# Editing a minibinder against a Barnesiella DUF4286 protein

The target is a DUF4286 domain-containing protein from Barnesiella.

Target sequence: MIIFNTTYHADNARKDEFIDWLKESYIPTVVEHGLLREPQLTRIFADNEDEGTSLSLQFKSPDTESLERWHEECGEALLAEMQKRFGDQVLGFSTLLEVIDL

Starting binder: SSESPRKILKSIFYEIFEQQLKAIREAEEDGDKEELIQDFKDLMQKAMEILSELADDDDVEYVDFFKSQMENNEEFVERVLDQ

A model of the two together, with the target as the first chain:
């Protein structure tokens, strides 16, 4: 079980638009595609938020093969749409986390 | 003439994500790890240099946060490739 986490920094001028787009388009598209599940969107607390807002968007993937397939079939198009809408006002960095059972 | 630092970072972050996926698959297939490790380190170094340039802004804390995320990810990829 892998967590696909992306940390975003969004300029404050576009932050509300970006969150709305994530909630209304990005996340529903990923969930409807069906390989990634259990979306979680969170705001990351930072000492200085005058310039922008930091967010974490997480999905669960059953394995690396599912994540690779999702990326090819769905993720690349979503990244292209994000670039088209927000340009350099949104930066994202993706981290792959292994779930360790408690 | 030259691209903005943020645009260059987006391209590098995308390549790092692709390299993470490739590295995990190569670890499963016992592929050639040395080139992947070097390519990944080169990408991380370039991203760290650009983030340091962006720290000329007053808000350096989001830059430090991204640097920390990248460092944690580098350690994960190296561990997977070294197995």

All structures and binding effects here are computed, not measured.

## Step 1: I24L, Q69E

Binder Ile24, in helix 1, rests on target Thr64, while Gln69, in helix 3, lies against target Phe93. The predicted verdict is stabilizing for binding, and the pair becomes the baseline.

Leu24 keeps Thr64 and also reaches target Leu96. Glu69 keeps Phe93 and hydrogen-bonds to target Thr7, whose hydroxyl is a natural partner for a carboxylate. Either addition could account for the gain.

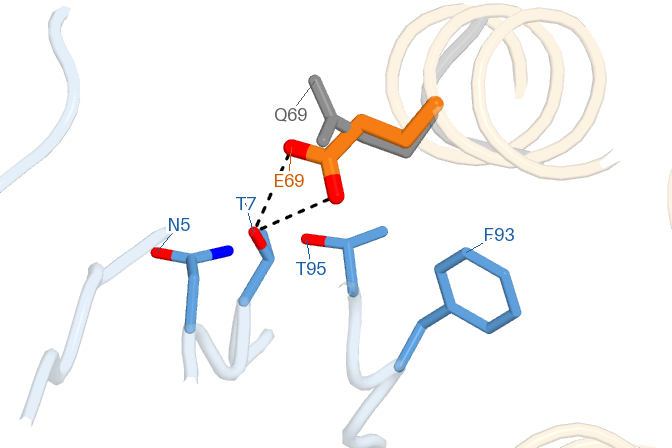
Q69E near target Thr7 and Phe93, with the old side chain gray, the new one orange and target residues blue. Dashes in these pictures mark polar contacts in a single prediction; a bond that most other predictions lack is treated as absent in the text.

## Step 2: R6D, E61D

Binder Arg6, in helix 1, forms a salt bridge with target Asp11, hydrogen-bonds to the Asp88 backbone and touches Leu91. Binder Glu61, in helix 3, bonds to the backbone of target Asp47 and Asn48. The prediction places this variant far below the baseline.

No reliable pose emerges. R6D is the natural suspect, since it puts a negative charge near two target aspartates.

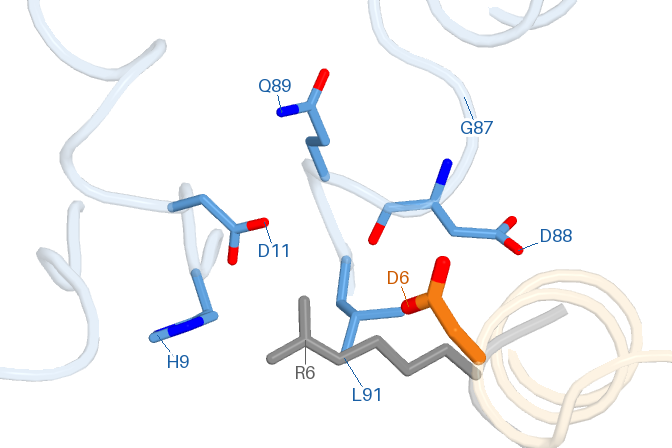
R6D laid onto the earlier pose, near target Asp11, Asp88 and Leu91.

## Step 3: K7R, L21I, N73V

In helix 1, binder Lys7 grazes target Asp88 and Leu21 contacts target Leu67 and His71. In helix 3, Asn73 sits on target Phe93 and Thr95. With these edits we see tighter predicted binding, so all three carry forward.

Arg7 remains peripheral, Ile21 trades His71 for Glu68, and Val73 keeps both partners. Binder Arg25 picks up target Thr64, while Leu24 loses Leu96. Nonpolar valine plausibly suits the Phe93 ring better than an amide does, though no edit is isolated.

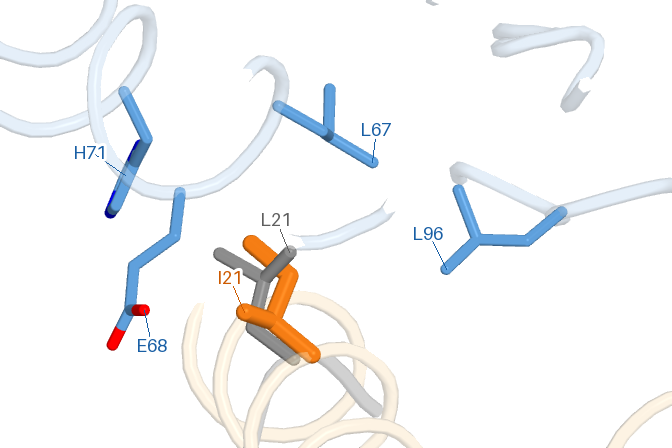
L21I among target Leu67, Glu68, His71 and Leu96.

## Step 4: Q20T, I21L

Binder Gln20, in helix 1, hydrogen-bonds to the backbone of target Ser94 and Leu96, and neighboring Ile21 contacts target Leu67 and Glu68. The variant's modelled grip is far looser than before.

Its placement is uncertain. Earlier designs dock with Leu21, which points toward Q20T: threonine is probably too short to reach the backbone of that target strand.

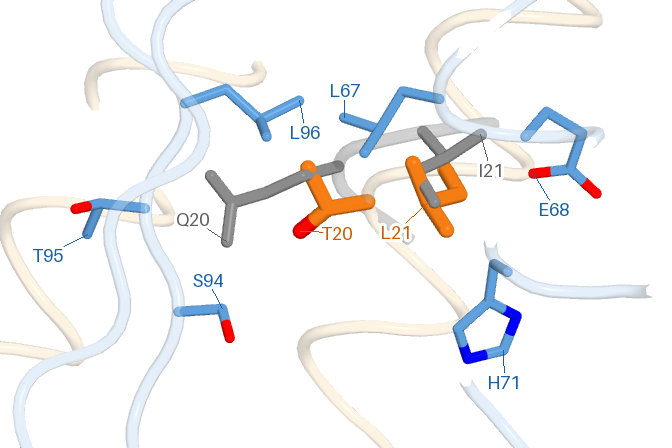
Q20T and I21L near target Leu67, Glu68, Ser94 and Leu96.

## Step 5: I16E, Y62R

Binder Ile16, in helix 1, leans on target Phe93, and Tyr62, in helix 3, on target His9. After these edits, the binder shows a large loss in predicted affinity.

There is no trustworthy pose to inspect. Burying glutamate against an aromatic ring should be costly, but Y62R may also contribute.

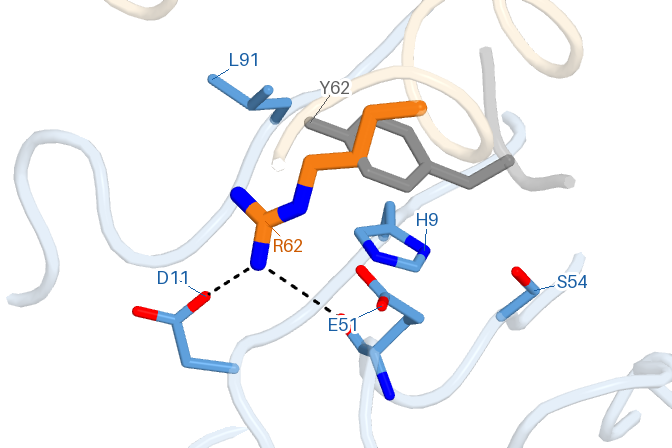
Y62R near target His9, Asp11 and Leu91.

## Step 6: Y14W, F17L, E61R

In helix 1, binder Tyr14 hydrogen-bonds to target His71 and Glu76 and touches Leu79, while Phe17 nestles against target Phe4, His71 and Ser94. Binder Glu61 now touches target Ala46. Together the edits leave computed binding about as it is, and the baseline stays.

Trp14 loses the Glu76 hydrogen bond but spreads over Gly75 and Glu76. Leu17 keeps the same neighbors, and Arg61 shifts to target Glu51. Gains and losses may be cancelling.

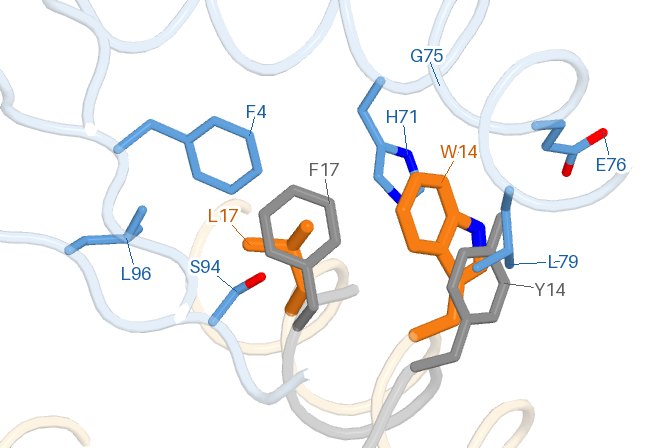
Y14W and F17L beside target Phe4, His71, Glu76 and Leu79.

## Step 7: Y14D, Q20D, F65P

Binder Tyr14 bonds to target His71 and Glu76, Gln20 to the target's strand backbone, and Phe65, in helix 3, covers target Thr7 and Ile44. The combination is predicted to be severely destabilizing for binding.

No dependable pose forms, and each edit could be responsible. Asp14 would face acidic Glu76, Asp20 lacks glutamine's reach and hydrogen-bond donor, and proline tends to disrupt helices.

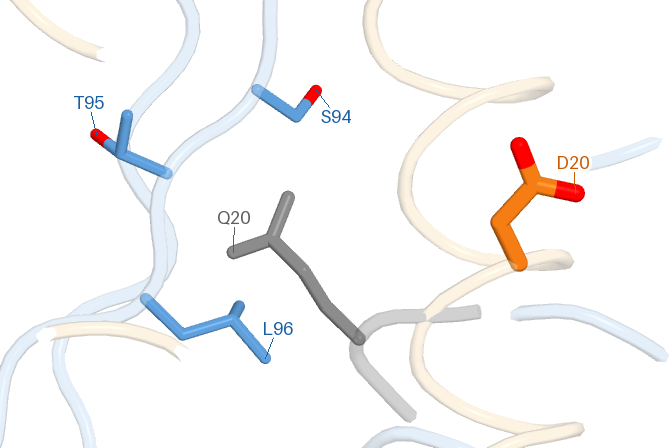
Q20D laid onto the earlier pose, beside target Ser94, Thr95 and Leu96.

## Step 8: F17L, E69I

Binder Phe17 contacts target Phe4, His71 and Ser94. Binder Glu69 touches target Phe93 and hydrogen-bonds to Thr7. The calculation puts this pair below the baseline.

Leu17 again keeps its neighbors, while Ile69 stays in contact but cannot form the hydrogen bond. Losing that polar group may be the cost, or F17L may carry a penalty that the other edits masked in step 6.

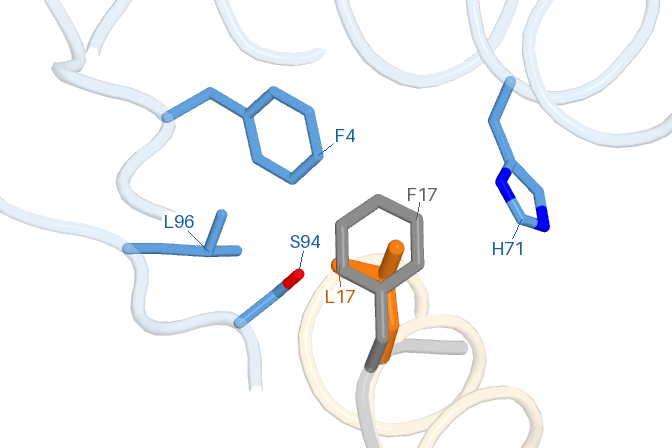
F17L against target Phe4, His71 and Ser94.

## Step 9: R6K, E28L, F66S

Binder Arg6 engages target Asp11 and Asp88, and loop residue Glu28 has no lasting target contact. Phe66, in helix 3, spans target Thr7, His9, Leu91 and Phe93. Introduce these edits and we get much looser predicted binding.

The model cannot settle on a pose. Serine would leave most of the Phe66 site empty, and lysine keeps arginine's charge without its branched set of donors. Either could matter.

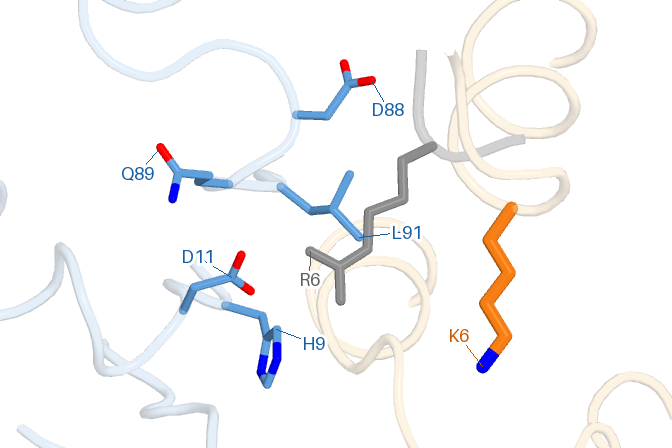
R6K laid onto the earlier pose, near target Asp11 and Asp88.

## Step 10: F17V, E61Q

Binder Phe17 sits against target Phe4, His71 and Ser94, and Glu61 against target Ala46. The predicted hold on the target is looser than before.

Val17 no longer reaches Ser94, and binder Glu18 loses its hydrogen bond to target His71. Gln61 bonds to the target's Asn48 backbone and, through its own backbone, to Glu51. An underfilled site at 17 seems the likelier cause.

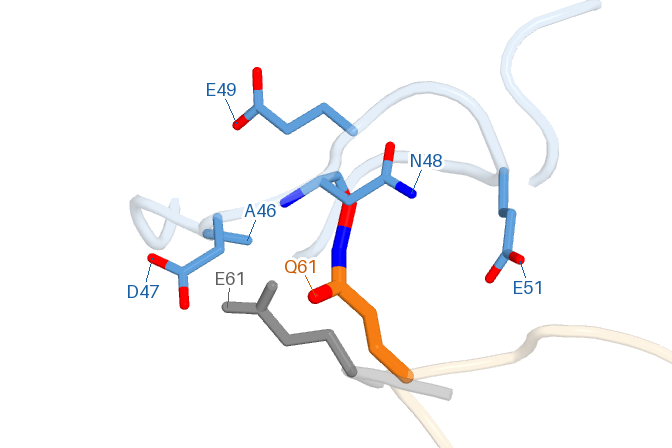
E61Q beside target Ala46, Asp47, Asn48 and Glu51.

## Step 11: I16R, V73I

Binder Ile16 and Val73 both touch target Phe93, and Val73 also meets Thr95. Afterward, computed affinity falls far short of the baseline.

No convincing pose remains. Both charged replacements at 16 appear in designs that lose their pose, suggesting a need for a nonpolar residue, though crowding by Ile73 cannot be excluded.

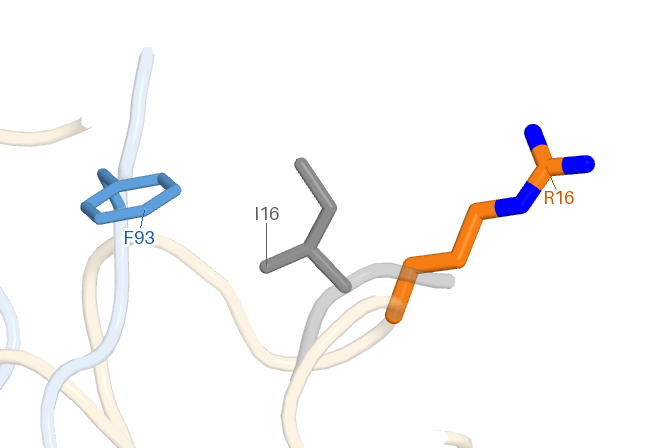
I16R laid onto the earlier pose, next to target Phe93.

## Step 12: E61D, Y62S

Binder Glu61 touches target Ala46, and Tyr62 rests on target His9. These edits weaken predicted binding.

Asp61 lands near the like charge of target Glu51, and Ser62 still touches His9 but offers little surface. Both could hurt. The pose survives E61D here, strengthening the case against R6D in step 2.

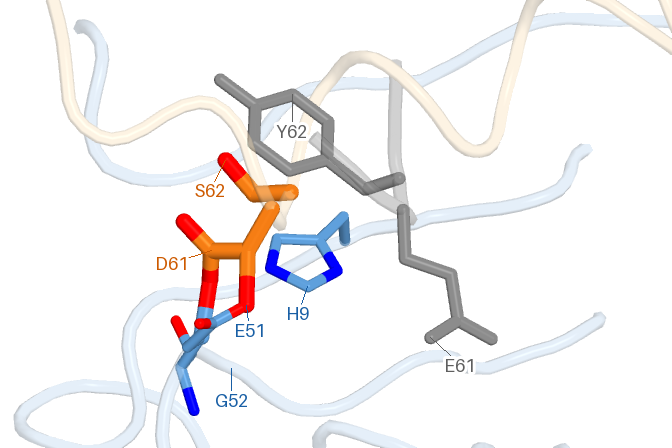
E61D and Y62S near target His9 and Glu51, with the old binder laid onto the new pose.

## Step 13: I21S, R25K

Binder Ile21 contacts target Leu67 and Glu68. One helical turn along, Arg25 touches target Thr64 and forms a salt bridge with Glu68. The computed verdict is strongly destabilizing for binding.

Lys25 preserves the salt bridge, though not the Thr64 contact. Ser21 loses Leu67 and only brushes Glu68 and Leu96, so lost hydrophobic packing is probably the main problem.

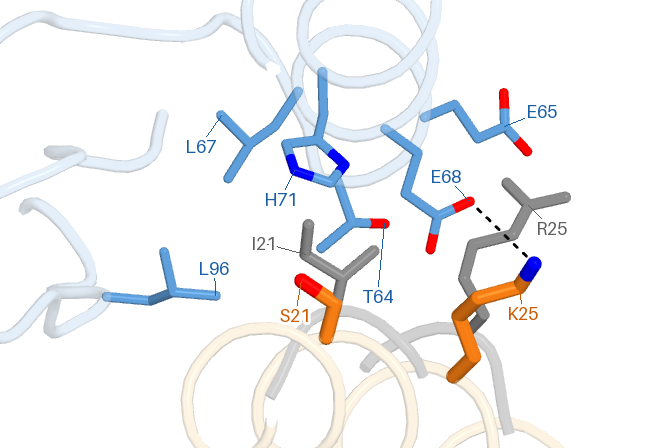
I21S and R25K near target Thr64, Leu67 and Glu68.

## Step 14: I21L, Y62R

Binder Ile21 lies on target Leu67 and Glu68, and Tyr62 on target His9. The model ranks the variant beneath the baseline.

Leu21 adds target Leu96, while Arg62 gains a hydrogen bond to His9 and a salt bridge with Asp11. These richer contacts do not explain the decline. Both edits allow a pose, however, which further implicates Q20T in step 4 and I16E in step 5.

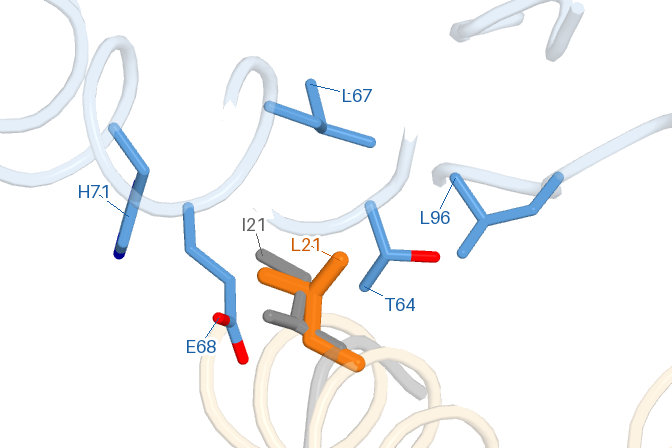
I21L among target Leu67, Glu68 and Leu96.

## Step 15: Q19N, V60A

Neither binder Gln19, in helix 1, nor Val60, in helix 3, makes sustained contact with the target. With both edits in, predicted binding is tighter, and they join the baseline.

The new residues also stay clear of the target. Elsewhere, binder Phe65 gains target Ala46 and Ser54, Glu69 moves its hydrogen bond from target Thr7 to Thr95, and Val73 loses Thr95. The benefit is presumably indirect, perhaps a reseating of helix 3.

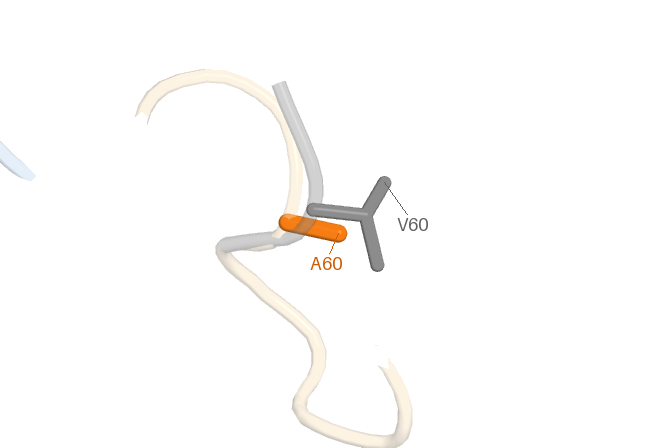
V60A, with no target residue close enough to be drawn.

## Step 16: E61K, M70V

Binder Glu61 touches target Ala46 and bonds to the Asp47 and Asn48 backbone, close to the negative charge of Asp47. Met70, also in helix 3, contacts target Phe93. The modelled grip is about as tight as before, so the baseline is kept.

Lys61 lies along Asp47 and Asn48, and Val70 retains Phe93, but binder Glu69 loses target Thr95. Any relief of charge repulsion may be offset by lost contacts.

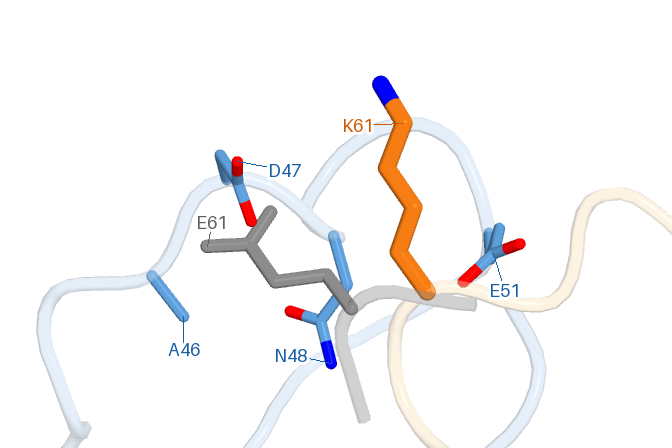
E61K beside target Asp47, Asn48 and Glu51.

## What this target wants

The best design comes from step 15 and carries K7R, Q19N, L21I, I24L, V60A, Q69E and N73V. Its interface is modelled with confidence, and it is predicted to bind far better than the start.

Final binder: SSESPRRILKSIFYEIFENQIKALREAEEDGDKEELIQDFKDLMQKAMEILSELADDDDAEYVDFFKSEMENVEEFVERVLDQ

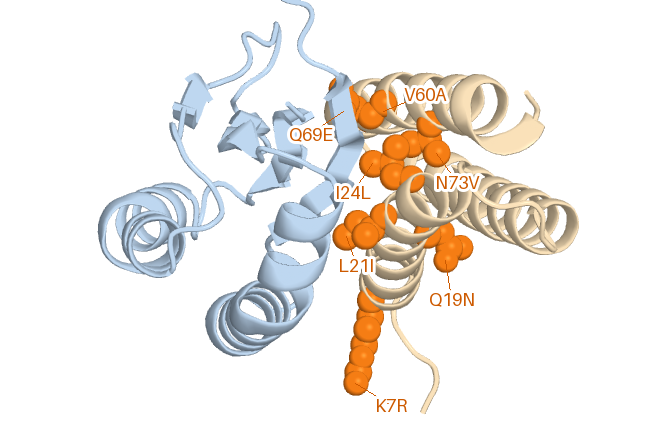
The final complex, with the target pale blue, the binder pale orange and side chains that differ from the start as orange spheres.

The predictions favor a nonpolar cover over target Phe93, supplied by binder Phe13, Ile16, Phe66, Met70 and Val73. They also favor bulky hydrophobic residues at binder positions 17 and 21, facing target Phe4, Leu67 and His71, and aromatics at 14, 62 and 65.

The favored polar anchors are binder Arg6 by target Asp11 and Asp88, Gln20 reaching the Ser94 backbone, and Glu69 near Thr7 or Thr95. Binder Lys10 and Arg25 also pair with target Gln83 and Glu68. Position 61 looks comparatively tolerant, even of positive charge.

Since every step combines edits, the cautions are inferences too. The predictions argue against a charge at 16, an acid at 6 or 14, shorter side chains at 20, small residues at 17, 21, 62 or 66, and proline within helix 3.